User: The target is a coil-containing protein from an unclassified Zobellviridae virus: MTNKVLVSITVGTQEVLDSYGDAYLDSVTNSVILEMTDTWGGASLVCVHGGYMHDDGTFIEEPSHRFEVMVDGTESNLQALRDWAAVVADLYEQVCVLYTEQVLQVGVLINRK

The starting minibinder is: RRFLFARLRVRDLDSGEFLIVLNSGNGHVAVIVHDPPPDKDPVDPATNPDAARMVEDARAYLRANGITNFEILSVKLIVADIDADR

Modelled complex:
């Protein structure tokens, strides 16, 4: 039995926003959520604001989207999500995304009574 | 499993507006975009069957939404193949 893993993919949104506008950014974001939901059963979006250093030494401060999903921590799922993170980077016109895994001791859905 | 997205730059020849059409397995969306940048790595639908199929799907979508006089300027595919070991 494998533990559940919380996977997080964080991608900058400023380049899409600047090049294509809000409506397109929303469309890409909804497409990402739908594909993750169809593939791994769900996705949560957290809108964050971050700073990072560009390769050319320029400081970038921009809004970002963090997509989260809880999956069985199988090698197959985690490799699939790493490959998916590269797709997200490309969809958002980003060189890279922040990909993180957090192994959970407990990850369950609790039904209402 | 294969993730396949197409992003099409389209010129509506009646309005003169640019549209971006994003297509995936979960459907299409078309968004008016003011002066969109050119695609960096476009694909030629004549040599790529996936692109050709997605272009025809996008044409049908545009026509169903009342956009009938248009030019597809470029297509970009974004693909991940997770089940590569068949």
């Amino acid at each position: 039995m494998t533990n559940k893993v919380l996977v997080s993919i964080t991608v900058g949104t400023q380049e899409v926003l600047d090049s294509y506008g809000d409506a397109y950014l929303d469309s890409v974001t909804n497409s990402v959520i739908l594909e993750m939901t169809d593939t791994w059963g769900g996705a949560s979006l957290v809108c964050v604001h971050g700073g990072y250093m560009h390769d050319d030494g320029t400081f970038i401060e921009e809004p970002s989207h963090r997509f989260e999903v809880m999956v069985d921590g199988t090698e197959s799922n985690l490799q699939a999500l790493r490959d998916w993170a590269a797709v997200v980077a490309d969809l958002y016109e980003q060189v890279c995304v922040l990909y993180t895994e957090q192994v959970l001791q407990v990850g369950v859905l609790i039904n209402r009574k | 499993r294969r993730f396949l997205f197409a992003r099409l730059r389209v010129r509506d020849l009646d309005s003169g507006e640019f549209l971006i059409v994003l297509n995936s397995g979960n459907g299409h969306v078309a968004v008016i975009v003011h002066d969109p940048p050119p695609d960096k790595d476009p694909v030629d639908p004549a040599t790529n069957p996936d692109a050709a199929r997605m272009v025809e799907d996008a044409r049908a979508y545009l026509r169903a939404n009342g956009i009938t006089n248009f030019e597809i300027l470029s297509v970009k595919l974004i693909v991940a193949d997770i089940d590569a070991d068949r």

Where do they meet?

Expert: The binder's strands and loops lie against target helices bearing aromatic Y20, Y24 and W84, aliphatic V87 and L91, and acidic E35, D38 and D90, with E93 in a nearby loop. All structures and binding effects here are computed predictions, not measurements.

User: What's the binding verdict on I78A?

Expert: Indifferent: no real change is predicted, so the start remains the running best. On the binder's fourth strand, I78 packs against target V87, D90 and L91. Alanine only grazes them, suggesting that this packing is dispensable.

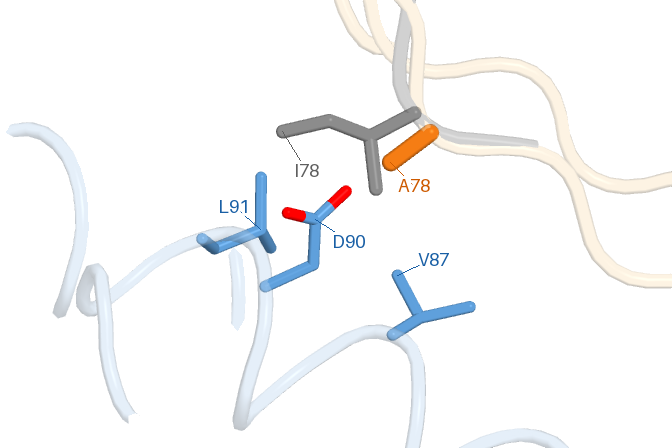
I78A beside target V87, D90 and L91, with the old side chain gray, the new one orange and target residues blue. The close-ups each come from a single predicted structure, whose polar contacts are dashed; only those that persist from model to model count as bonds in the text.

User: Is F5G a neutral change as far as binding goes?

Expert: No, it's predicted to be detrimental and is dropped. On the first strand, F5 rests against target E35, W84, V87 and L91. Glycine removes the ring and may loosen the strand, though this mutant has no reliable pose to interpret.

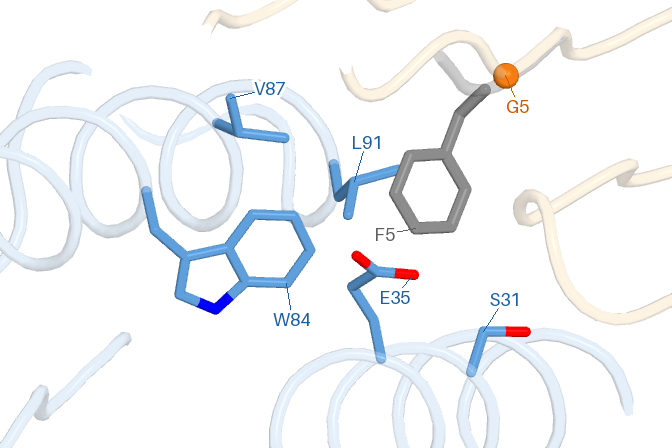
F5G with target E35, W84, V87 and L91.

User: Is the P37L mutant worse at binding than the running best?

Expert: No, it's predicted to be better and becomes the running best. The loop proline lies against target S19 and Y20, whereas leucine finds no lasting contact. Binder F3 shifts from target T39 and W40 to V87 and L91, so any benefit may be indirect.

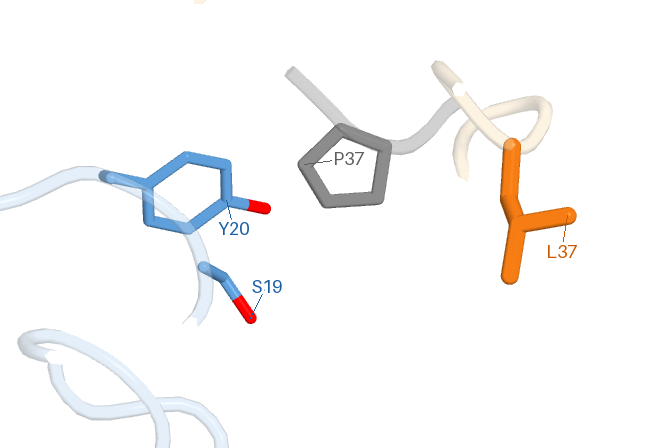
P37L near target S19 and Y20.

User: Does binding get worse or better with V29M and I78K?

Expert: Most likely neither, by prediction, so both are left behind. Binder V29, on the third strand, touches target A23 and S27; methionine loses that hold. K78 gives up target L91 and forms a salt bridge with D90, but binder K76 loses its own bridge to D90, perhaps an even trade.

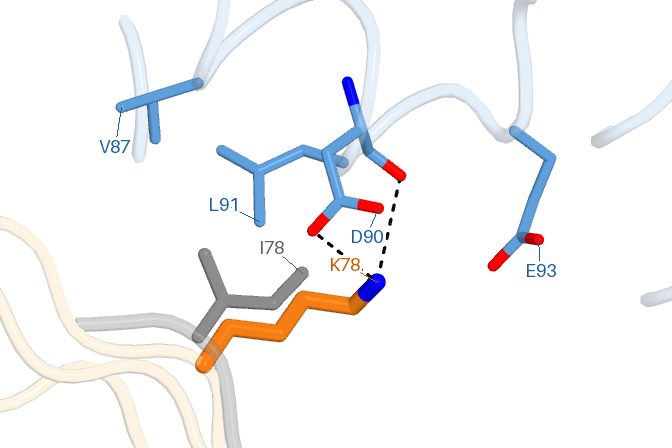
I78K with target V87, D90, L91 and E93.

User: What's the verdict on S24L with N26R?

Expert: Favorable: stronger binding is predicted, and both join the running best. Binder S24, on the second strand, and N26, in the following loop, each hydrogen-bond to target S31. Now L24 packs against target S27 and S31, while R26 lies along L34 and forms salt bridges with E35 and D38. A long, positive side chain plausibly suits that acidic patch, though neither substitution is tested alone.

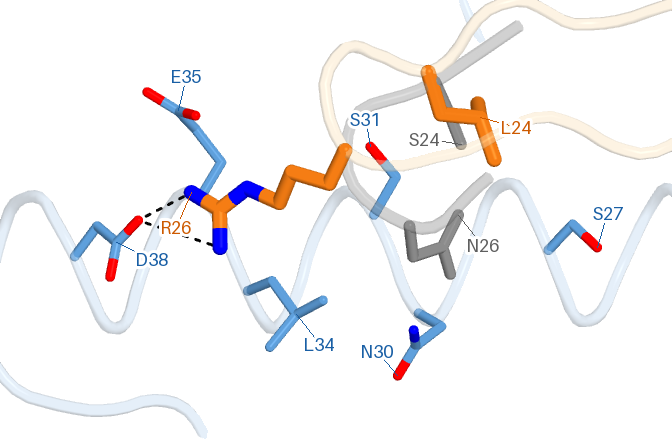
S24L and N26R with target S27, S31, L34, E35 and D38.

User: Is F3M neutral for binding?

Expert: Yes, it's predicted to be neutral, and F3 stays. This first-strand ring touches target E35, W84, V87 and L91. Methionine keeps only E35 and W84, but binder F5 picks up W84 and V87, which may compensate.

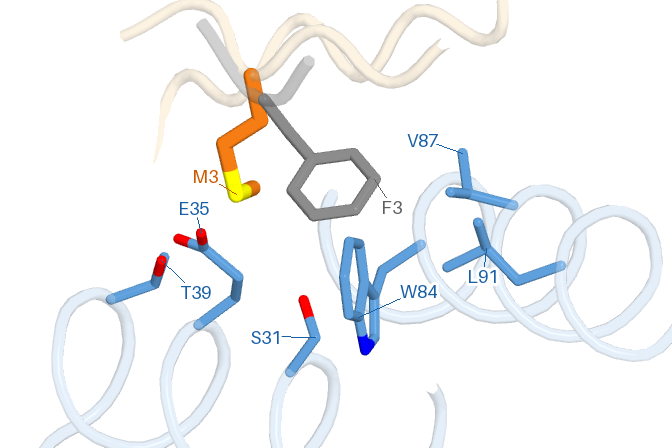
F3M with target E35, W84, V87 and L91.

User: Is the mutant with I78M and D85E worse than the running best?

Expert: Yes, its predicted binding is far worse, so neither is kept. M78 packs against target D90 and L91 as isoleucine does. In the binder's tail, E85 retains aspartate's backbone hydrogen bond to target N77 but packs against S76 instead. Binder R26 also loses target L34. These small shifts don't explain so large a drop.

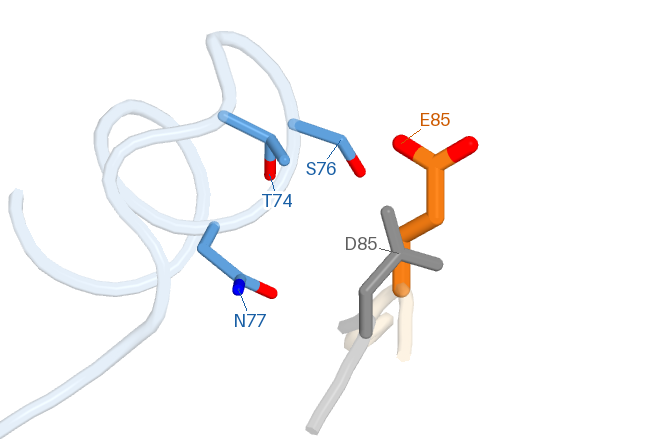
D85E near target T74, S76 and N77.

User: Does binding get worse or better with R1L and K76R?

Expert: Much worse, the predictions say, and both are dropped. At the binder's tip, R1 forms salt bridges with target E35 and D38 and a hydrogen bond to T39; leucine merely rests on T39. On the fourth strand, K76 pairs with target D90 and E93, arginine only with D90. Lost charge pairing is a likely cause, but the blame can't be divided.

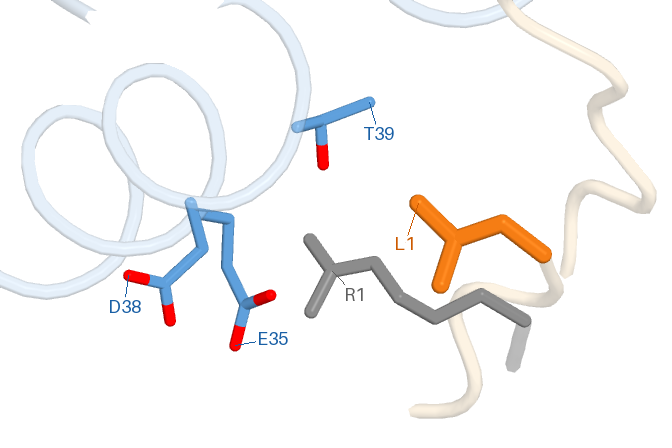
R1L with target E35, D38 and T39.

User: What's the verdict on R7E with V29I?

Expert: Indifferent: predicted binding hardly changes, and the running best stands. On the first strand, R7 contacts target Y20 and Y24 and pairs with E93. Glutamate keeps Y24 but brings like charge near E93, which binder K40 now bridges, perhaps offsetting the repulsion. I29 loses valine's contact with target S27.

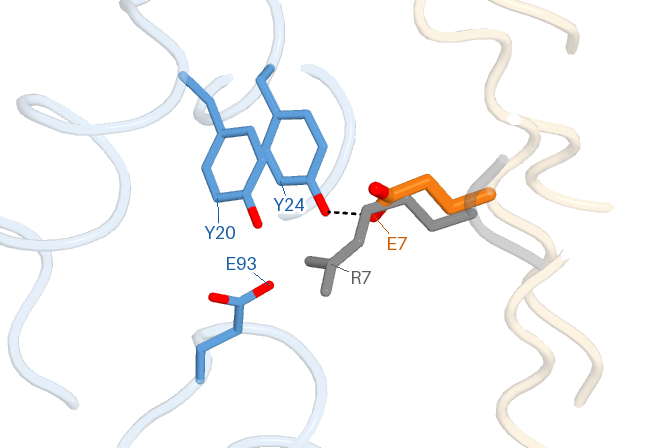
R7E with target Y20, Y24 and E93.

User: Is L37F a neutral change?

Expert: Yes, neutral in the prediction, so L37 stays. In the running best, this leucine touches target S19. Phenylalanine settles on nothing, so its extra bulk seems to go unused.

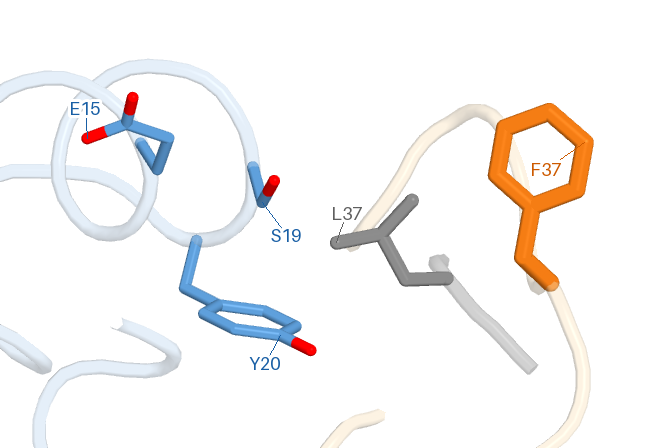
L37F near target E15, S19 and Y20.

User: Is the mutant with I78L and A84I worse than the running best?

Expert: Yes, it's predicted to bind worse and is discarded. L78 keeps target D90 and L91. In the tail, A84 packs against target W40, whereas isoleucine only brushes T39, W40 and A80. The pose shifts, and binder F3 leaves target V87 and L91. Crowding near W40 could be responsible, though neither substitution is isolated.

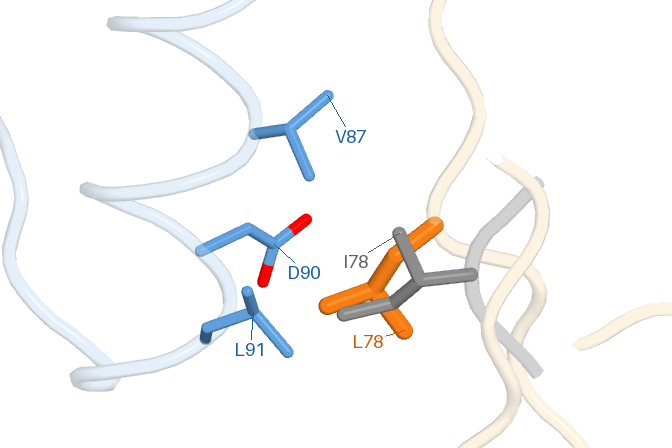
I78L with target V87, D90 and L91.

User: Does binding get worse or better with F5I?

Expert: Far worse, according to the prediction, so F5 remains. Isoleucine still touches target L91, but binder F3 loses L91, and binder R7 loses its packing on target Y20 and hydrogen bond to Y24. Taken with F5G, this suggests that the ring helps seat the strand in a way that a branched hydrophobe can't.

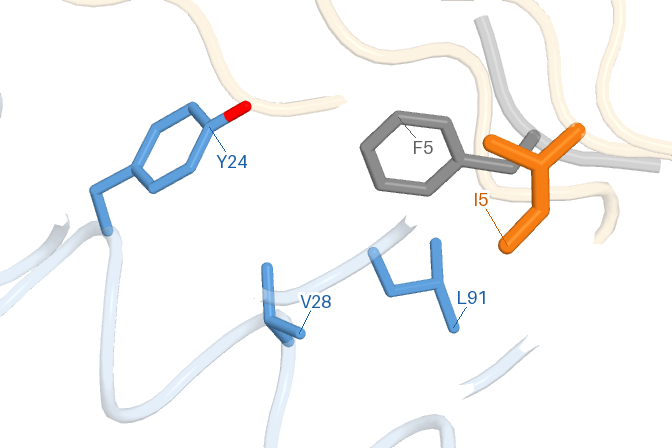
F5I with target Y24, V28 and L91.

User: What's the verdict on L37Q with R86D?

Expert: Indifferent: predicted binding is comparable, and neither is kept. Glutamine gives up leucine's contact with target S19. The binder's terminal R86 only skims target D38, T39, G41 and N77, and aspartate has no stable partner. There seems to be little to lose at either spot.

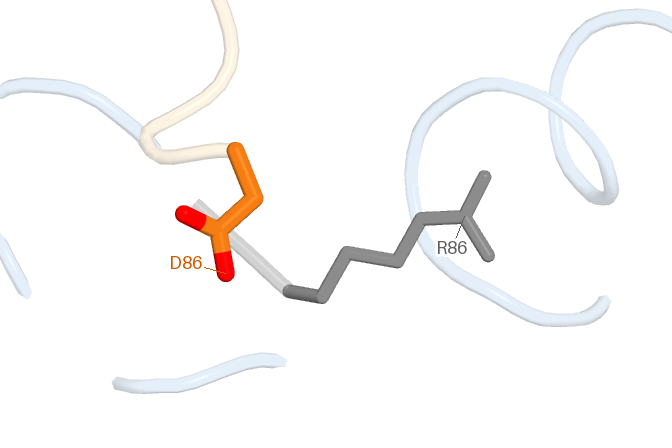
R86D, with the old binder laid onto the new pose and no target residue close enough to draw.

User: Is L24G with D85E neutral?

Expert: No, it's predicted to be severely detrimental, and both are dropped. Glycine loses leucine's packing against target S27, scarcely reaches S31 and may weaken the strand. E85 loses aspartate's contacts with target N77 and just grazes T39. Both mutants carrying D85E fall sharply, which makes it suspect, but it never appears alone.

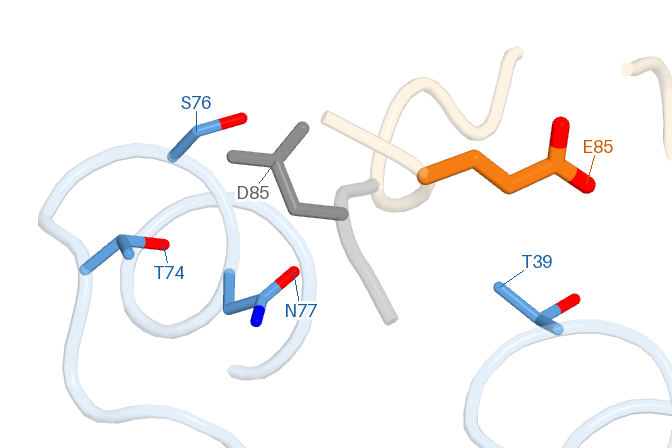
D85E with target T39, T74, S76 and N77.

User: Is the mutant with A30E and L37P worse than the running best?

Expert: No, it's predicted to be better and becomes the running best. On the third strand, A30 has no regular contact, whereas glutamate reaches target S27 with a hydrogen bond. The restored P37 adds target Y20 to leucine's S19 contact, and binder P36 also packs against Y20. Since removing this proline helped earlier, E30 may be the contributor, or proline may suit the changed surroundings.

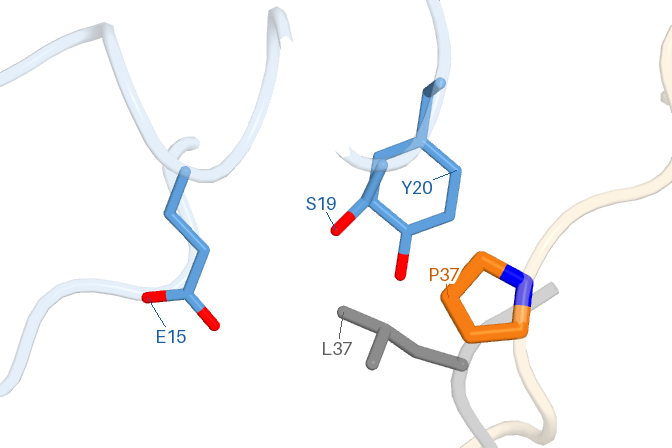
L37P with target E15, S19 and Y20.

User: Does binding get worse or better with R26N and H34D?

Expert: Worse, most likely, going by the prediction, so neither is kept. N26 loses arginine's hold on target L34, E35 and D38. Binder H34, in a loop, packs against target S19 and Y20 and hydrogen-bonds to the S19 backbone; aspartate hardly reaches either. Either loss could account for the decline.

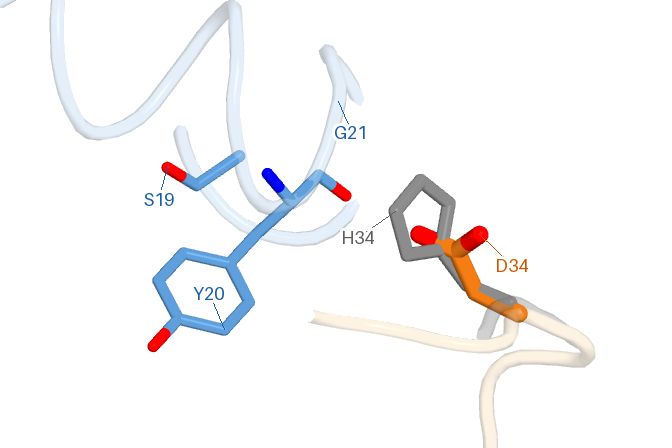
H34D with target S19, Y20 and G21.

User: Which design is best overall?

Expert: The one differing from the start by S24L, N26R and A30E: RRFLFARLRVRDLDSGEFLIVLNLGRGHVEVIVHDPPPDKDPVDPATNPDAARMVEDARAYLRANGITNFEILSVKLIVADIDADR

Its predicted binding is far better than the start's, and its modelled interface is confident.

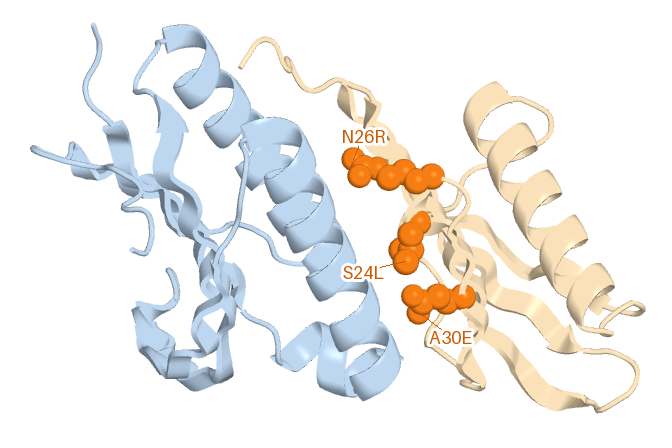
The final complex, with the target pale blue, the binder pale orange and side chains that differ from the start as orange spheres.

User: What does this target want from a binder?

Expert: The predictions favor hydrophobic cover for target W84, V87 and L91, supplied by binder F5 and F3, with methionine tolerated at 3. They favor positive side chains facing the acids: binder R26 at target E35 and D38, K76 at D90 and E93, and probably R1. Binder I20, H34, P36 and P37 pack around target Y20, and binder E30 hydrogen-bonds to target S27. Binder L24 appears worth keeping, while position 37 accepts varied side chains and 78 tolerates alanine.

The clearest thing to avoid is replacing the binder's F5 ring. On evidence from paired substitutions only, the predictions also discourage removing positive charge at 1 or 26, and introducing G24, D34, R76, I84 or E85.